# Tuning a nanobody against a heme-degrading monooxygenase

A protein surface that mixes acids, bases and exposed nonpolar groups poses a chemical problem: a binder must cover the greasy parts while compensating any charges it removes from water. Here that surface is a helix and its neighbouring loops and strand on a heme-degrading monooxygenase from Bacillales, and the binder is a nanobody.

Target sequence: MIIVNNITKIKKGEGYKLVERFDKTGKIESMEGFLGLEVMITDKLRDYDEVTISTRWDSQESFNNWKNSDAFKQAHSHKGGRPDYIISNKIAFYQVKVTRQPIATIV

Starting nanobody: QLQLVESGGGLVQAGGSLRLSCTASGSVRDMGWFRQGPGKEREFVAVITWRSGSTFYVDSVKGRFTISRDNAKNTLYLQMNSLKSEDTAVYYCAAKVSDGDFPEYWGKGTRVTVSS

Structure prediction before any mutation:
Amino acid sequence: MIIVNNITKIKKGEGYKLVERFDKTGKIESMEGFLGLEVMITDKLRDYDEVTISTRWDSQESFNNWKNSDAFKQAHSHKGGRPDYIISNKIAFYQVKVTRQPIATIV
Amino acid sequence: QLQLVESGGGLVQAGGSLRLSCTASGSVRDMGWFRQGPGKEREFVAVITWRSGSTFYVDSVKGRFTISRDNAKNTLYLQMNSLKSEDTAVYYCAAKVSDGDFPEYWGKGTRVTVSS
């Protein structure tokens, strides 16, 4: 399992705009090997907002198939370019090595 | 024709409370509150997201204002506590019906005056 985080720096007070864009079901949910998506806001920042789109995939291949898909291209096709409120972004890739479960789910 | 109708504005002393309401006449996605103070540009106050119900606030109102939504009544609320003179503004309800970054529909506004 892998996790891919797109960590986006946004103009202070405008991070909600990116969260609203992802508050929906899209074509990514139909991709083979897609395990989930979270939209996260970084707490306690003063000078900018930070929103992270975190996706989980069963394999690197499954993520690569998404990135090369028409669905990905269509989701990233913006009339007039990227939104003005986005300052920058970076992408972090994680290999999940250990997972632990709550004990209450065993009963 | 989608309409947004605000109510609940008025005159209140500093430290007081008001509750604003906004009823939408049809289906809307994300809803929020904006305000325009005297001689100022319209500014973001609070938003609640469509599916997840996540809330966001401008820093100046955090801990004092609470946005909420009753989907059964198609009504947005803003509970405003510990009001300050700088909260004096016309408060606008706003709604999205699409994936755009800007609300497509706006109410006529309700006036809030906070006296010291």
């Amino acid at each position: 399992m892998i996790i891919v985080n797109n960590i986006t720096k946004i103009k202070k007070g405008e991070g909600y705009k990116l969260v609203e864009r992802f508050d929906k079901t899209g074509k990514i949910e139909s991709m083979e090997g897609f395990l989930g998506l979270e939209v996260m806001i970084t707490d306690k920042l003063r000078d900018y907002d930070e929103v992270t789109i975190s996706t989980r995939w069963d394999s690197q291949e499954s993520f690569n198939n998404w990135k090369n898909s028409d669905a990905f291209k269509q989701a990233h096709s913006h009339k007039g370019g990227r939104p003005d409120y986005i300052i920058s972004n970076k992408i972090a890739f994680y290999q999940v090595k250990v997972t632990r479960q709550p004990i209450a789910t065993i009963v | 024709q989608l309409q947004l109708v605000e109510s609940g504005g008025g005159l209140v002393q500093a430290g007081g409370s008001l509750r604003l309401s906004c009823t939408a006449s049809g289906s809307v996605r994300d809803m929020g509150w904006f305000r325009q103070g005297p001689g100022k540009e319209r500014e973001f106050v609070a938003v609640i997201t469509w599916r997840s119900g996540s809330t966001f606030y401008v820093d100046s109102v955090k801990g004092r204002f609470t946005i909420s939504r009753d989907n059964a009544k198609n009504t947005l609320y803003l509970q405003m506590n510990s009001l300050k003179s700088e909260d004096t503004a016309v408060y606008y309800c706003a709604a999205k019906v699409s994936d755009g970054d800007f609300p497509e529909y706006w109410g006529k506004g309700t006036r809030v005056t906070v006296s010291s």

All structures and outcomes here are computed, not measured. Numbering runs sequentially along each chain rather than by an antibody scheme. Every substitution is in the binder, and each mutant is compared with its parent, the best design so far.

## Mutant 1: K96L

K96L is likely to be highly detrimental to binding relative to the parent. Binder K96 forms a salt bridge with E20 on the target helix. Leucine has no charge to offer that acid, and the mutant cannot be placed reliably on the target.

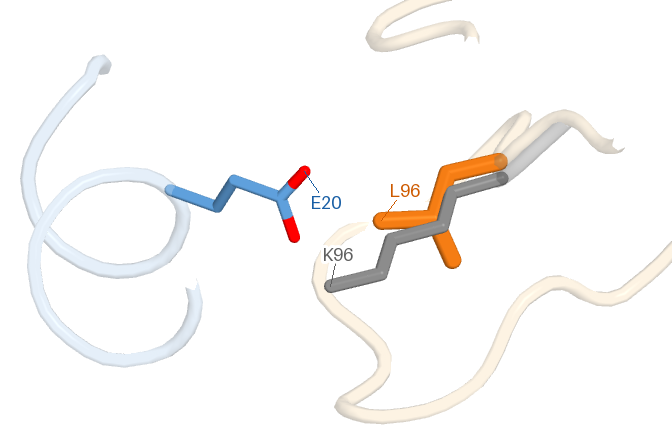
K96L laid onto the earlier design's pose near target E20, with the old side chain gray, the new one orange and target residues blue. In every panel, a dashed line is a polar contact in that particular model; the description keeps to bonds found in a majority of the models.

## Mutant 2: T49N

Given T49N, the mutant is expected to fall far short of the parent. Binder T49 both hydrogen-bonds to target D23 and rests against it, while the asparagine version finds no dependable binding mode. Asparagine can also form hydrogen bonds, so polarity alone seems insufficient.

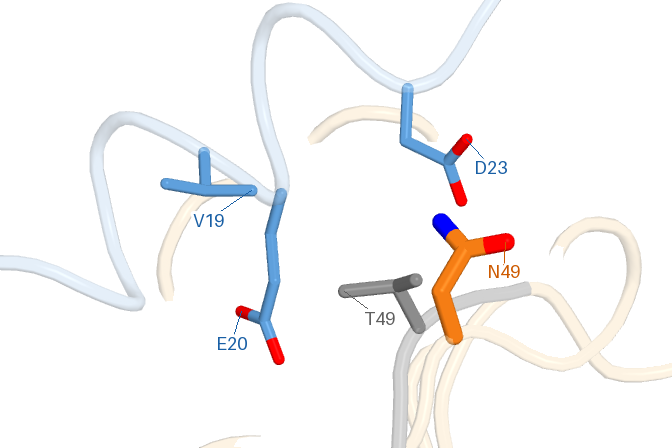
T49N laid onto the earlier design's pose, with target V19, E20 and D23.

## Mutant 3: K96N

Think of K96N as a large predicted downgrade. Asparagine is short and neutral, unable to recreate the salt bridge to target E20, and the modelled complex becomes uncertain. With nonpolar and polar replacements both failing, lysine's charge and reach probably matter.

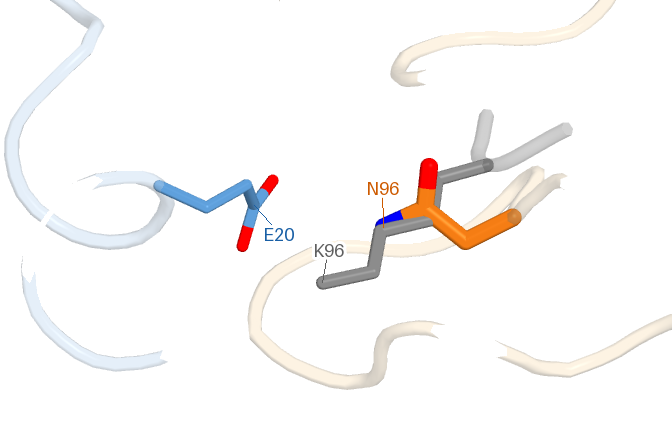
K96N beside target E20.

## Mutant 4: S52I

With S52I, the binder is predicted to bind far more weakly than the parent. Binder S52 holds target D23 through backbone and side-chain hydrogen bonds. Isoleucine removes the hydroxyl and may crowd the site, although its placement is too uncertain to show this.

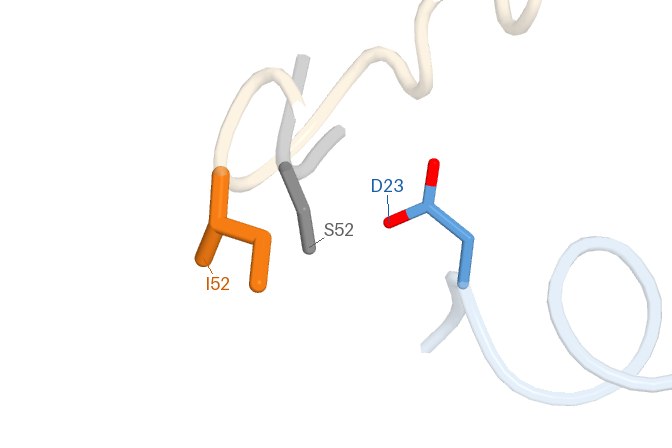
S52I beside target D23.

## Mutant 5: F56Y

F56Y is likely to be detrimental to binding. Binder F56 lies against a hydrophobic patch formed by target Y16, V19 and I41. Tyrosine adds only a hydroxyl, yet no convincing complex emerges, perhaps because that group is costly to bury here.

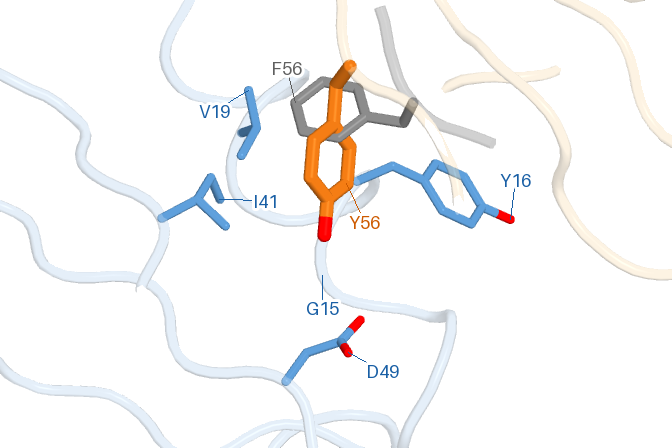
F56Y with target G15, Y16, V19, I41 and D49.

## Mutant 6: W50H

Given W50H, expect binding to fall short of the parent's. Binder W50 makes a backbone hydrogen bond to target D23, and the mutant's orientation is unresolved. Histidine could in principle keep such a bond, so the contacts do not explain the loss.

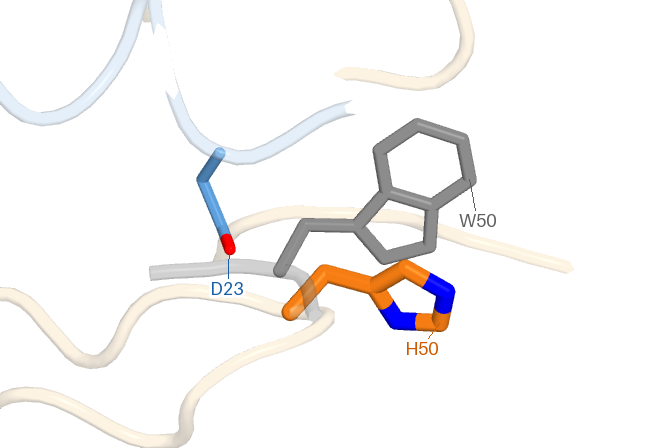
W50H beside target D23.

## Mutant 7: D101W

Think of D101W as a severe downgrade to modelled binding. Binder D101 forms a salt bridge with target R21 and leans on target Y85. Tryptophan gives no trustworthy arrangement, plausibly because it removes the charge while adding considerable bulk.

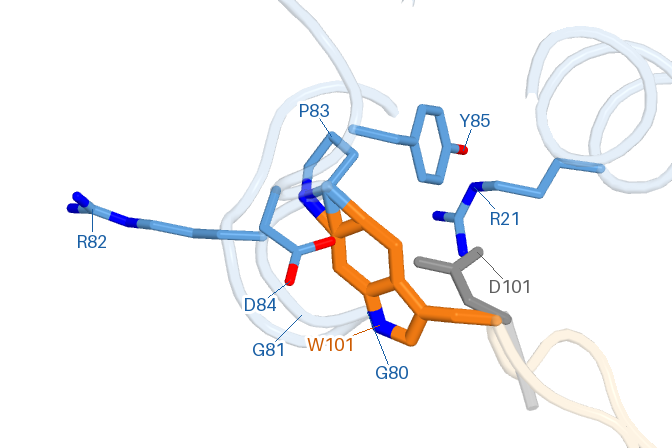
D101W with target R21 and the stretch from G80 to Y85.

## Mutant 8: T49H and R51H

Carrying T49H and R51H, this binder is computed to bind far more weakly than the parent. Both original residues hydrogen-bond to target D23, binder R51 through a backbone bond, and R51 also touches target K24. The mutant has no reliable fit, and the blame cannot be divided between its histidines.

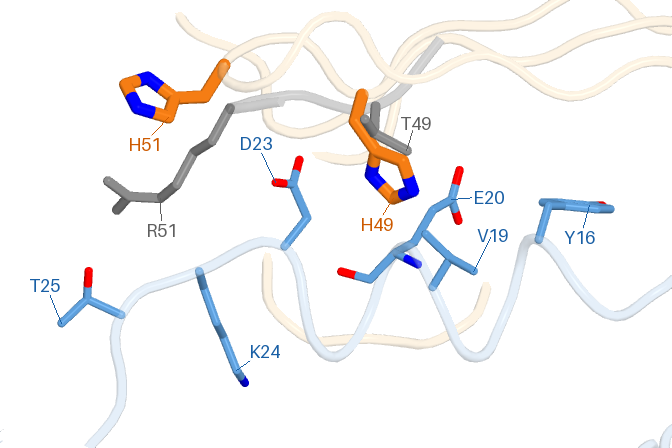
T49H and R51H laid onto the earlier design's pose, with target Y16, V19, E20, D23, K24 and T25.

## Mutant 9: T49A

T49A is likely to harm binding greatly. Alanine lacks the hydroxyl and some of the bulk that threonine presents to target D23, and the binder's placement becomes doubtful. So small a residue is unlikely to clash, which suggests that this position must actively supply contact.

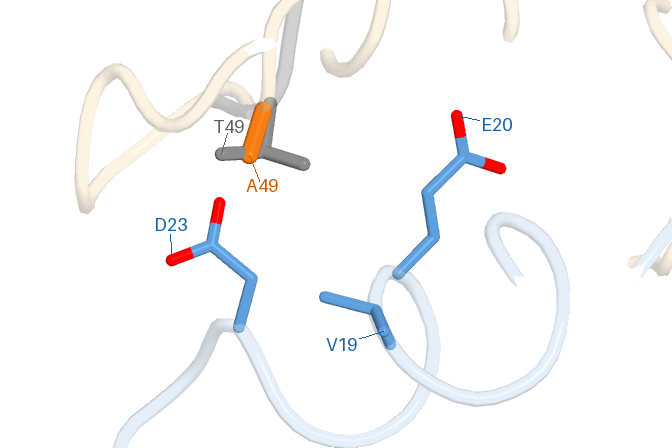
T49A with target V19, E20 and D23.

## Mutant 10: D101A

Given D101A, the mutant is expected to trail the parent. Alanine cannot pair with target R21, and no clear binding mode remains. The penalty is smaller than for D101W, consistent with lost charge hurting both mutants and bulk adding a further cost.

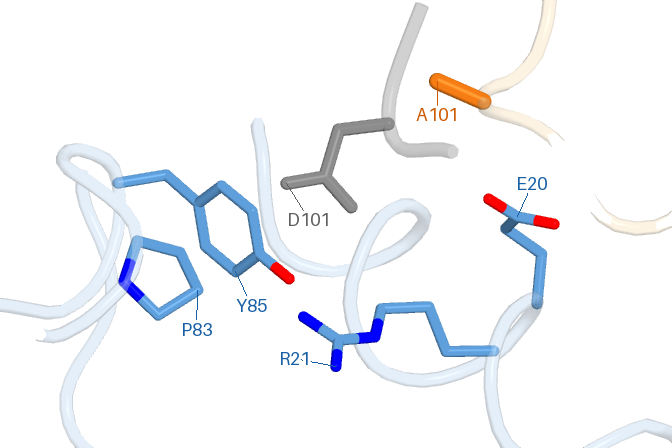
D101A with target E20, R21, P83 and Y85.

## Mutant 11: T49L and R51Y

Think of T49L with R51Y as a predicted upgrade, and both are carried forward. Binder L49 gives up threonine's hydrogen bond but lies against target E20 as well as D23. Binder Y51 keeps the backbone hydrogen bond and packing with target D23 while dropping the contact with target K24. Elsewhere, binder D30 stops packing against target E20.

Leucine may cover the helix better, and removing arginine may ease repulsion from target K24. Because they arrive together, neither substitution earns sole credit.

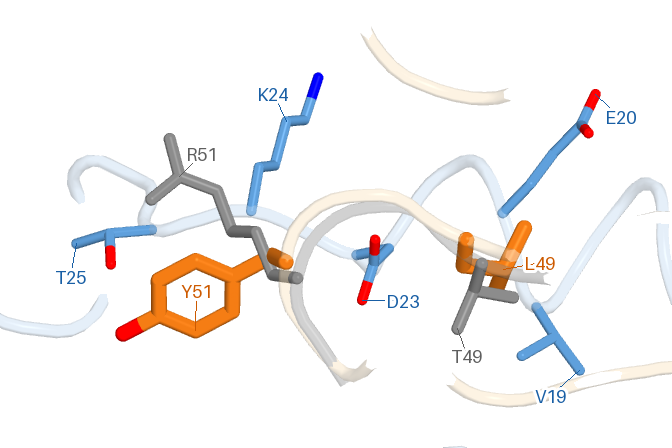
T49L and R51Y with target V19, E20, D23, K24 and T25.

## Mutant 12: F102D

With F102D, the binder is predicted to bind about as strongly as the parent, which is retained. Binder F102 only grazes target Y16 and E20, and aspartate finds no steady partner. Binder L49 gains contact with target V19, without evident net benefit.

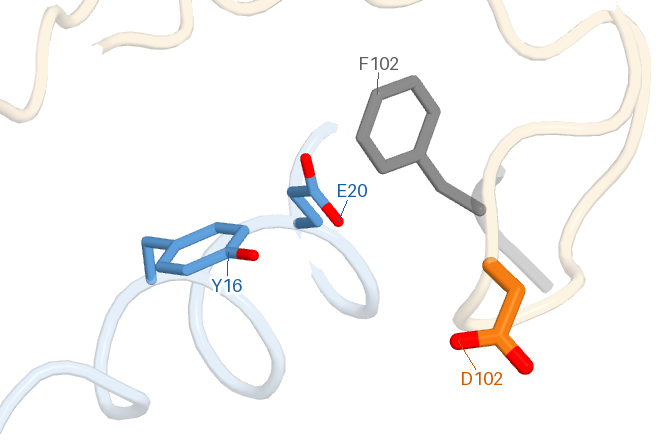
F102D with target Y16 and E20.

## Mutant 13: F56Q and D99Q

Together, F56Q and D99Q are likely to be very damaging to binding. In this parent, binder F56 covers target Y16, V19 and I41, whereas binder D99 only brushes target K24. Losing the ring is the likelier cause, but neither substitution is tested alone and the mutant's geometry is unreliable.

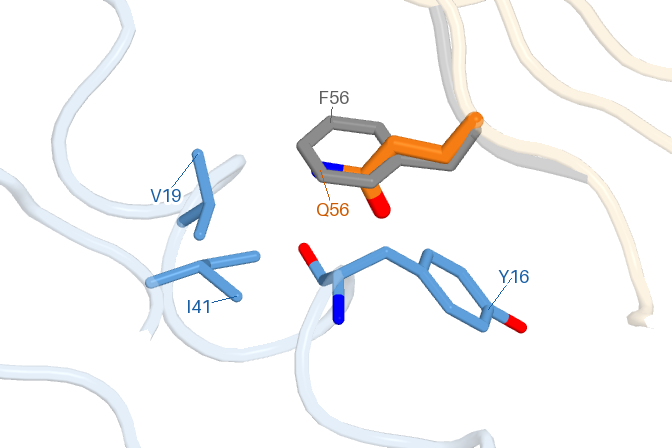
F56Q laid onto the earlier design's pose, with target Y16, V19 and I41.

## Mutant 14: F102R

Given F102R, the mutant is expected to roughly equal the parent, and it is not kept. Faint contacts with target Y16 and E20 give way to no lasting contact at all. Tolerance of either charge suggests that position 102 contributes little in this parent.

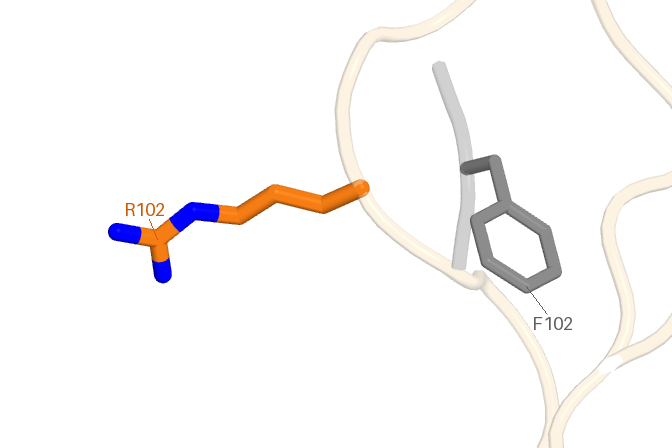
F102R with the old binder laid onto the new pose and no target residue near enough to draw.

## Mutant 15: L49V

Think of L49V as a large downgrade to predicted binding. Binder L49 rests on target E20 and D23, while valine leaves the complex poorly defined. Hydrophobicity alone appears inadequate: valine is shorter and branches closer to the backbone, and it lacks the hydroxyl that may compensate in similarly shaped threonine.

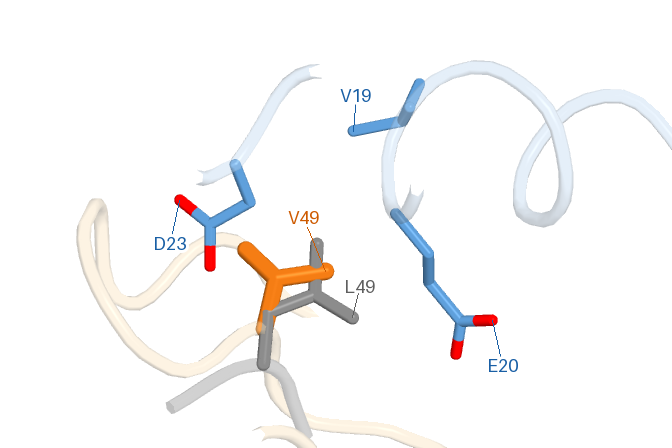
L49V with target V19, E20 and D23.

## Mutant 16: D30L

With D30L, the binder is modelled to bind more strongly and becomes the new parent. Binder D30 holds a negative charge near two target acids, E20 and D23. Leucine instead packs against target E20, probably exchanging repulsion for useful contact.

Binder F102 now settles against target Y16. Binder R29 also comes near the like-charged target K24, apparently a tolerable cost.

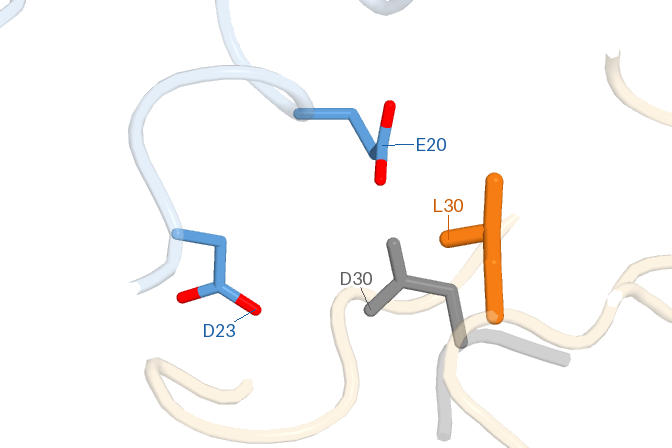
D30L with target E20 and D23.

## Mutant 17: L30H and L49R

L30H with L49R is likely to be strongly detrimental to binding. Both binder leucines contact target E20, and L49 also meets target D23. Their replacements yield no credible complex. Arginine might seem suited to these acids, but shape may matter more here, and the two substitutions' effects cannot be separated.

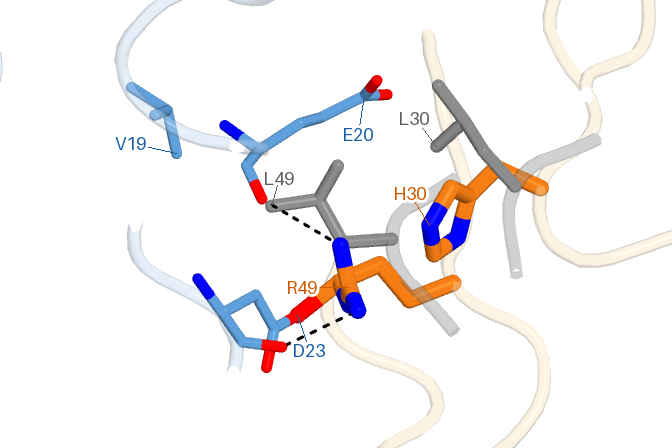
L30H and L49R with target V19, E20 and D23.

## Mutant 18: F56P

Given F56P, the mutant is expected to fall below the parent. Proline only skims target V19 and I41 and no longer reaches target Y16. Binder V47 also loses target Y16, and binder D99 loses its salt bridge to target K24, from which binder R29 moves away.

In exchange, binder F34 meets target Y16 and binder K62 pairs with target D43, although binder D59 approaches that same acid. The interface seems to shift without making up for the missing ring.

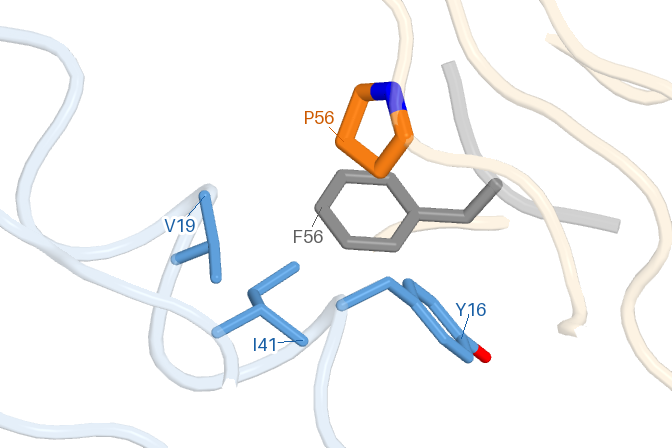
F56P with target Y16, V19 and I41.

## Mutant 19: F102D

Think of F102D in this parent as a predicted upgrade, and it is kept. Binder position 102 trades packing against target Y16 for a salt bridge with target K17. Further packing appears between binder R29 and target E20, binder L30 and target Y16, and binder F44 and target G13.

The same substitution is neutral in mutant 12, whose parent differs only in having D30 instead of L30. Removing that acid may let the binder sit where the new one can reach target K17. A substitution's value can depend on the sequence around it.

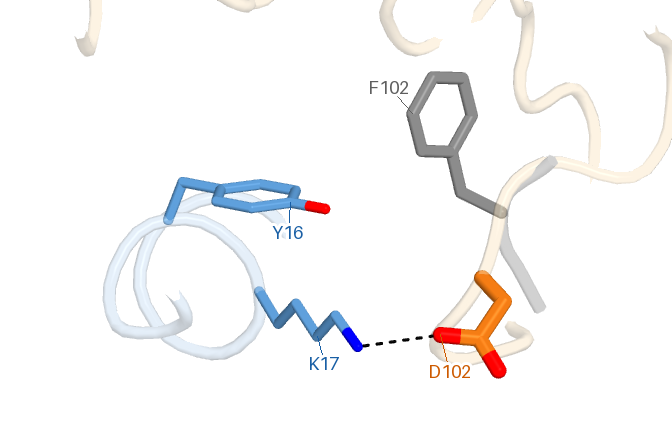
F102D with target Y16 and K17.

## The resulting design

The best design is mutant 19, which carries D30L, T49L, R51Y and F102D. It is predicted to bind far better than the start, with moderate confidence in the modelled interface.

Final nanobody: QLQLVESGGGLVQAGGSLRLSCTASGSVRLMGWFRQGPGKEREFVAVILWYSGSTFYVDSVKGRFTISRDNAKNTLYLQMNSLKSEDTAVYYCAAKVSDGDDPEYWGKGTRVTVSS

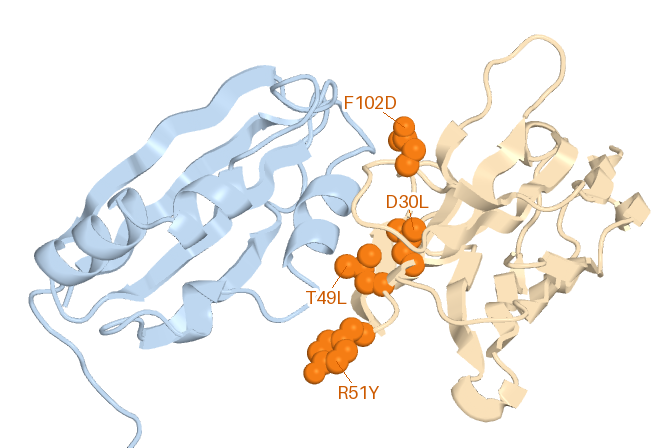
The whole final complex, with the target pale blue, the binder pale orange and side chains that differ from the start as orange spheres.

## What this target wants from a binder

The predictions favor nonpolar cover over target Y16, V19 and I41. Phenylalanine at binder position 56 spans all three, with binder L30, F44 and V47 adding contact around target Y16. Both tyrosine and proline fare worse at 56.

Beside target E20 and D23, they favor leucines at binder positions 30 and 49, the latter accompanied by Y51. Target D23 still receives hydrogen bonds, through backbone bonds with binder Y51 and S52 and through the serine hydroxyl.

Around this core, they favor matched charges: binder K96 and R29 with target E20, and binder D59, D99, D101 and D102 with target K12, K24, R21 and K17, respectively. Single substitutions support the importance of binder K96 and D101, while D102 helps only in the parent carrying L30.

On these predictions, avoid an acid at binder position 30, uncharged replacements at 96 or 101, a bulky nonpolar residue at 52, and side chains at 49 that supply neither threonine's hydrogen bond nor leucine's fit.